Sequence edits in a minibinder against ribosomal protein uS2

The target is small ribosomal subunit protein uS2 from the Patescibacteria group.

Target sequence: MREVTLEEMLKRGVHFGHRESRWHPKMKPYIHTLRQGIHIINLERTLECLHTAYDFLKQQASEGKVILFVGTKRQAQKLIRDAAERVETPFITERWIGGTLTNFVTIVKLIRKLKQLRSARERGDLQKYTKKEQLGFTQEIEHLEHLIGGIERLDKTPDVIFVADTKQDSLAIEEARKLHIPRVAIVDTNANPELVDYPIPANDDAVSSLELIISLMAEAVEEGKKLFSQKPVDAGVIASTDDHKDKMHTASAKLDKIEKIPV

Starting binder sequence: MLTREERRKAYRLEKFLEVAEELLEQFLEERDEAREEIEEIVEEAGDLSEEEKEELREELWDGFYDEWEELMMETYDELEEELDREEQ

All structures and effects reported here are computed predictions, not measurements.

The first variant carries E21D and D62Y. Binder Glu21, in the first helix, forms a salt bridge with target Arg35, and Asp62, in the second, pairs with target Arg19 and Arg74. Relative to the parent sequence (the best design so far), the edits are predicted to be detrimental to binding. Asp21 keeps its bridge, while Tyr62 instead contacts target Gln75 and Asp205. Losing the charge between two arginines is a plausible cause, although bridges to target Glu20 also disappear.

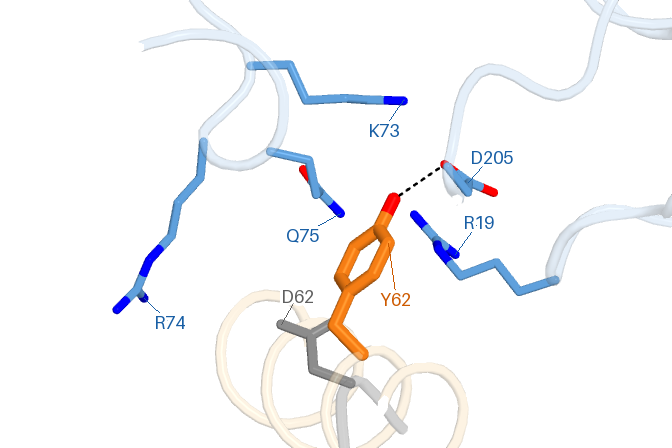
D62Y near target Arg19, Arg74, Gln75 and Asp205, with the old side chain gray, the new one orange and target residues blue. Here and below, any dashes link polar atoms that lie close in one sampled model; the text follows the consensus of the predictions, so the two can differ.

L24H, E25D and L28V alter the first helix, where Leu24 rests against target Phe16 and Arg35, Leu28 meets target Arg35 and Gln36, and Glu25 has no stable partner. This variant is predicted to show much weaker binding than the parent sequence. It cannot be placed reliably on the target. A polar histidine may suit the surface of target Phe16 poorly, but the edits are not separated.

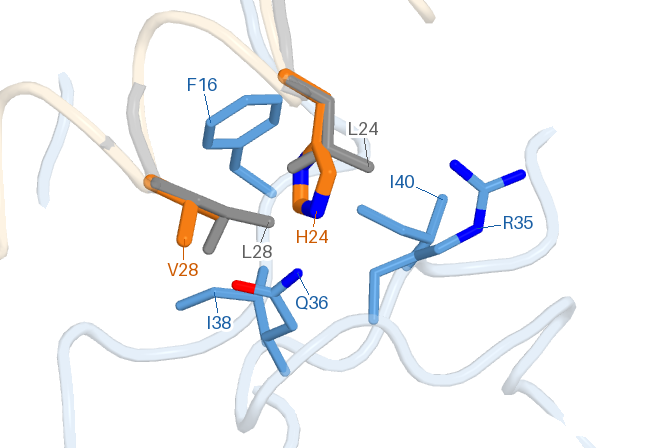
L24H and L28V overlaid on the parent pose, near target Phe16, Arg35 and Gln36.

F16L and Y65Q replace two aromatic binder residues, Phe16 against target Glu7 and Tyr65 against target Arg19. Predicted recognition of the target is far poorer, and no dependable arrangement emerges. An aromatic ring offers a broad face for a long charged side chain to lie on, and losing either ring could matter.

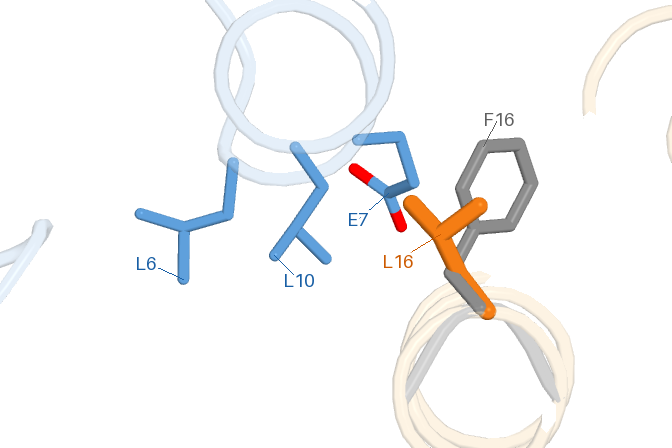
F16L overlaid on the parent pose, near target Leu6, Glu7 and Leu10.

The next edits are R35H and E69L. Binder Arg35 pairs with target Glu20, while Glu69 contacts target Ala206 and hydrogen-bonds to Ser208, including its backbone. With these edits in place, the binder is predicted to underperform the parent sequence. His35 finds no lasting partner, Leu69 only grazes target Ala206, and binder Arg31 loses its own bridge to target Glu20. The missing polar interactions probably explain the decline.

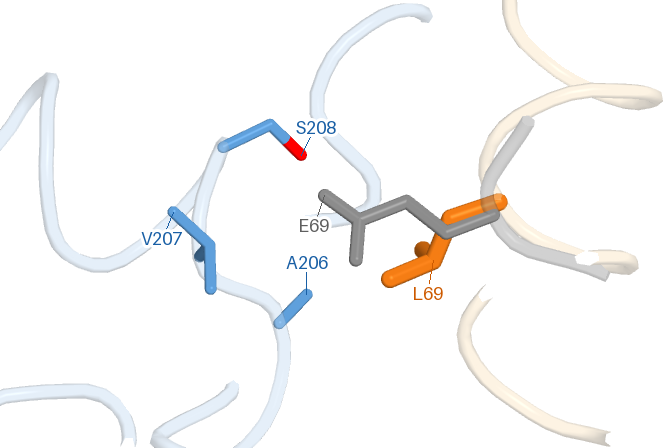
E69L beside target Ala206, Val207 and Ser208.

Y65R and Y76W change two tyrosines of the second helix, which lie against target Arg19 and against target Leu10 and Lys11, respectively. The pair is expected to be highly detrimental to binding. The modelled complex is too uncertain to assign contacts. Arg65 would bring a positive charge near target Arg19, and tryptophan may be too bulky for its site.

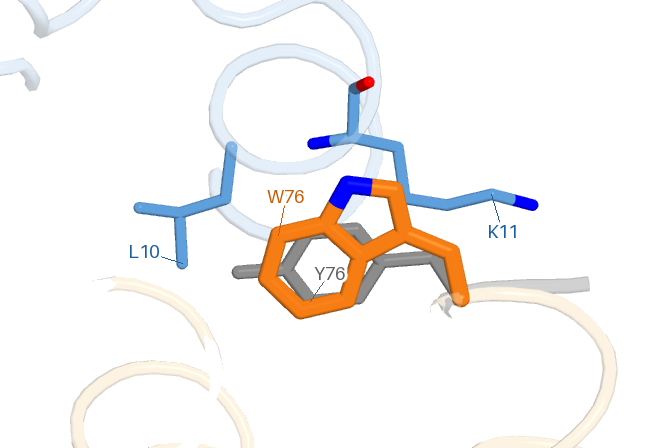
Y76W beside target Leu10 and Lys11.

R12L and Y76Q follow. Binder Arg12 only brushes target Glu7, whereas Tyr76 covers target Leu10 and Lys11. The variant is expected to bind far more weakly than the parent sequence. Its position on the target is unresolved. Since Arg12 makes so little contact, exchanging the ring for a polar amide is the more probable cause.

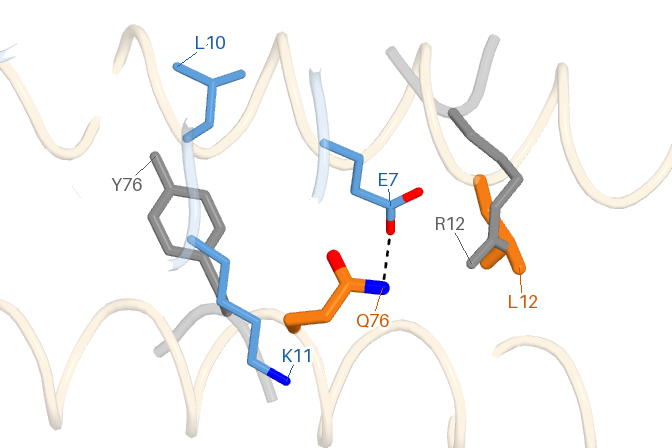
Y76Q and R12L near target Glu7, Leu10 and Lys11.

D62Q, E69M and Y76D all fall in the second helix, at the residues that engage target Arg19 and Arg74, Ala206 and Ser208, and Leu10 and Lys11, respectively. Modelled recognition is much poorer, with no credible binding geometry. The edits remove two carboxylates from their polar partners and put a charge beside a leucine, any of which could be costly.

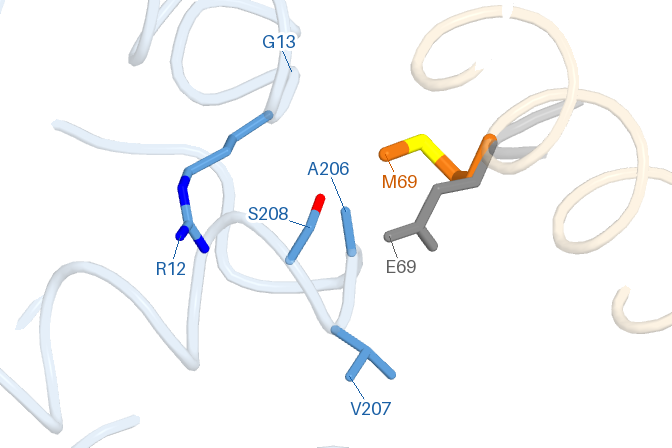
E69M overlaid on the parent pose, near target Ala206, Val207 and Ser208.

Another variant combines K9Y, Y76M and D77E. Binder Lys9 lightly touches target Glu7, Tyr76 lies on target Leu10 and Lys11, and Asp77 pairs with that lysine. With these edits, the binder is expected to fall far short of the parent sequence. No reliable complex is obtained. Glu77 retains the charge and Met76 is hydrophobic, so ring shape may matter at position 76, though the other edits could contribute.

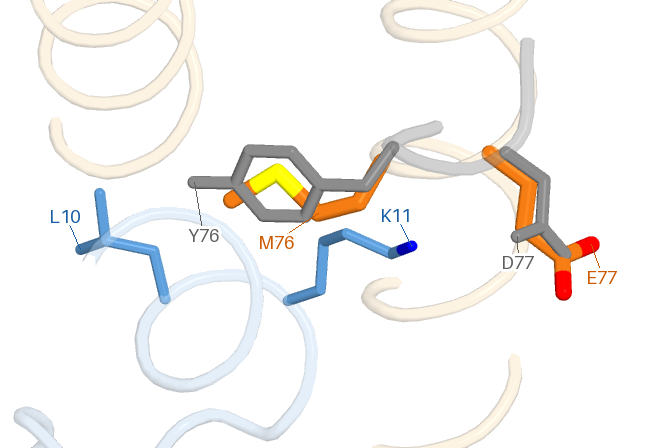
Y76M and D77E beside target Leu10 and Lys11.

L17V and E80D each shorten a binder side chain. Leu17 is in marginal contact with target Leu10, and Glu80 forms a salt bridge with target Lys11. The edits are predicted to be very harmful to binding relative to the parent sequence. The placement is again uncertain. Aspartate may not reach the lysine, and valine favors helices less than leucine does, but the contacts do not clearly explain so large an effect.

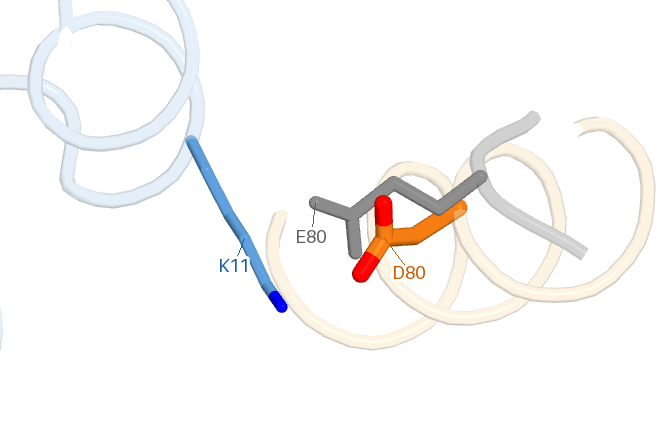
E80D beside target Lys11.

F16H, D32N and Y76F are tested together. Binder Phe16 meets target Glu7, Asp32 has no consistent contact, and Tyr76 sits on target Leu10 and Lys11. This variant is predicted to show stronger binding, and it becomes the parent sequence. His16 and Phe76 keep the same partners, Asn32 just reaches target Gln36, and binder Arg31 loses its bridge to target Glu20. Both aromatic positions retain a ring, and histidine may suit a neighboring glutamate, but the contacts do not identify the source of the gain.

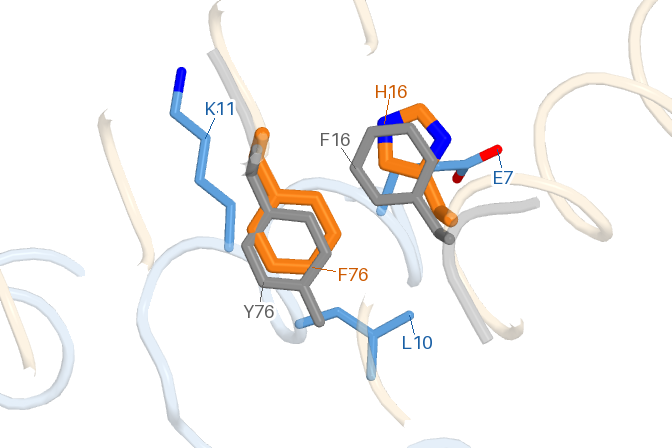
Y76F and F16H near target Glu7, Leu10 and Lys11.

M72R changes a binder methionine lying against target Gly13, and F76Y restores the tyrosine over target Leu10 and Lys11. Predicted recognition is better, and both edits are carried forward. Arg72 keeps the glycine contact and adds hydrogen bonds to target Ser208 and the backbone of target Lys11 and Arg12. Tyr76 packs as before, and the first helix loses some packing. The new bonds are the likely benefit, since arginine can donate to several oxygens at once.

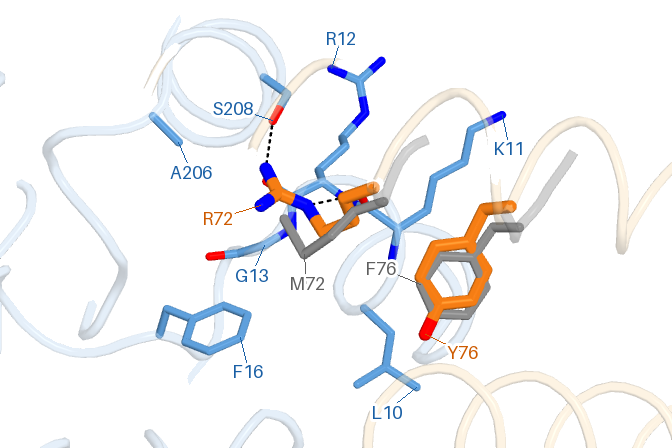
M72R and F76Y near target Leu10, Lys11, Arg12, Gly13 and Ser208.

R72L and M73F replace that arginine, bonded to target Lys11, Arg12 and Ser208, and the adjacent methionine, which rests on target Lys11. With both in place, the binder is predicted to perform far worse than the parent sequence. It adopts no well-supported pose. Leucine cannot make the side-chain hydrogen bonds, and a rigid phenylalanine may crowd the lysine.

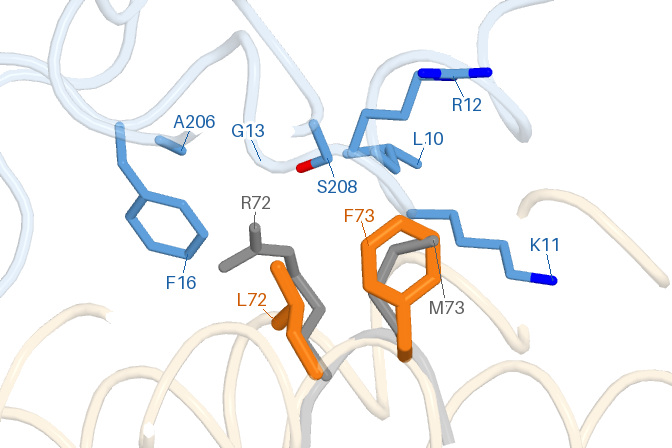
R72L and M73F near target Lys11, Arg12, Gly13 and Ser208.

R12Y, F27V and D62K span both helices. Binder Arg12 grazes target Glu7, Phe27 contacts target Ile38, and Asp62 bridges target Arg19 and Arg74. The combination is expected to be severely detrimental to binding, and the model leaves the complex undefined. Lys62 would face two like charges, while Val27 would offer the isoleucine less nonpolar surface.

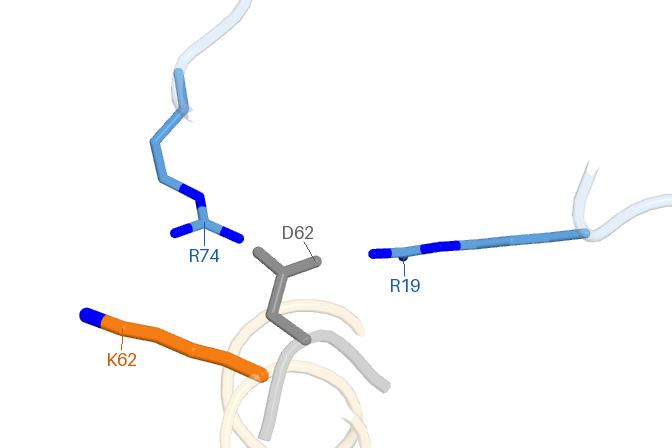
D62K overlaid on the parent pose, near target Arg19 and Arg74.

F27Q, R72G and M73L affect the binder's contacts with target Ile38, with target residues 11 to 13 and Ser208, and with target Lys11, respectively. The variant is predicted to bind much more weakly than the parent sequence. No trustworthy contacts can be read. Glycine removes the arginine's hydrogen bonds and may loosen the helix, and glutamine is probably a poor partner for isoleucine.

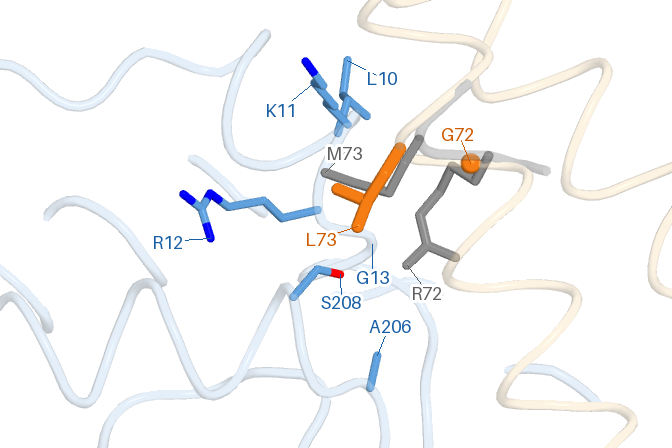
R72G and M73L overlaid on the parent pose, near target Lys11, Arg12, Gly13 and Ser208.

K9L, R31Q and Y65F come next. Binder Lys9 skims target Glu3 and Glu7, Arg31 contacts target Ile38 and bonds to the backbone of target Gln36, and Tyr65 lies against target Arg19. Computed recognition is far poorer, with no clear docking arrangement. Two positive charges near acidic target residues are lost, as is the tyrosine hydroxyl. The ring at position 65 is thus not enough to preserve this variant, but the responsible edit is unknown.

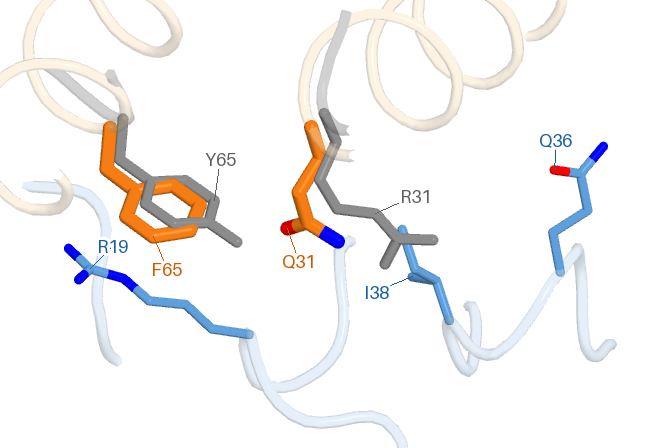
R31Q and Y65F overlaid on the parent pose, near target Arg19, Gln36 and Ile38.

E21D and L28V reappear, now paired with each other. Binder Glu21 bridges to target Arg35, and Leu28 contacts target Gln36 and Ile38. With these edits, the binder is predicted to outperform the parent sequence, and both are retained. Asp21 keeps the bridge, and Val28 touches only Gln36. Binder Leu24 gains target Ile38 and Phe27 gains target Gly17, while Glu25 loses a bridge to target Arg35. Shorter side chains may let the helix settle differently. The earlier losses involving these edits therefore probably arose from the edits accompanying them, although the background has also changed.

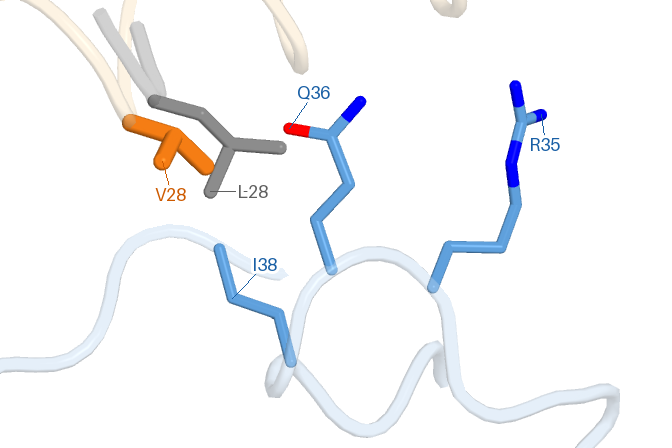
L28V near target Arg35, Gln36 and Ile38.

This variant is the best overall and is predicted to bind far better than the starting design, with a confidently modelled interface. It differs by F16H, E21D, L28V, D32N and M72R.

Final binder sequence: MLTREERRKAYRLEKHLEVADELLEQFVEERNEAREEIEEIVEEAGDLSEEEKEELREELWDGFYDEWEELRMETYDELEEELDREEQ

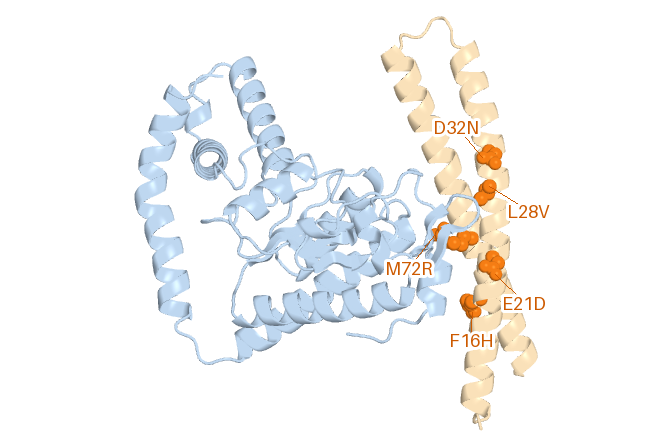
The final complex, with the target pale blue, the binder pale orange and side chains that differ from the start as orange spheres.

The predictions favor acidic binder residues opposite the target's basic ones: Asp21 at Arg35, Asp62 between Arg19 and Arg74, and Asp77 and Glu80 at Lys11. They also favor hydrogen bonding from binder Glu69 and Arg72 to target Ser208 and nearby backbone. Packing comes from binder Leu13 and Leu17 at target Leu6 and Leu10, Leu24 and Phe27 at target Phe16 and Ile38, Tyr65 at target Arg19, and Met73 at target Lys11. Binder position 76 appears to need tyrosine or phenylalanine over target Leu10 and Lys11, while position 16 accepts histidine and position 28 valine. The predictions disfavor neutral or positive residues at 62, nonpolar ones at 69, leucine or glycine at 72, and replacement of Leu24, Phe27 or Tyr65 by the residues tried. Because every variant combines edits, each of these preferences remains an inference.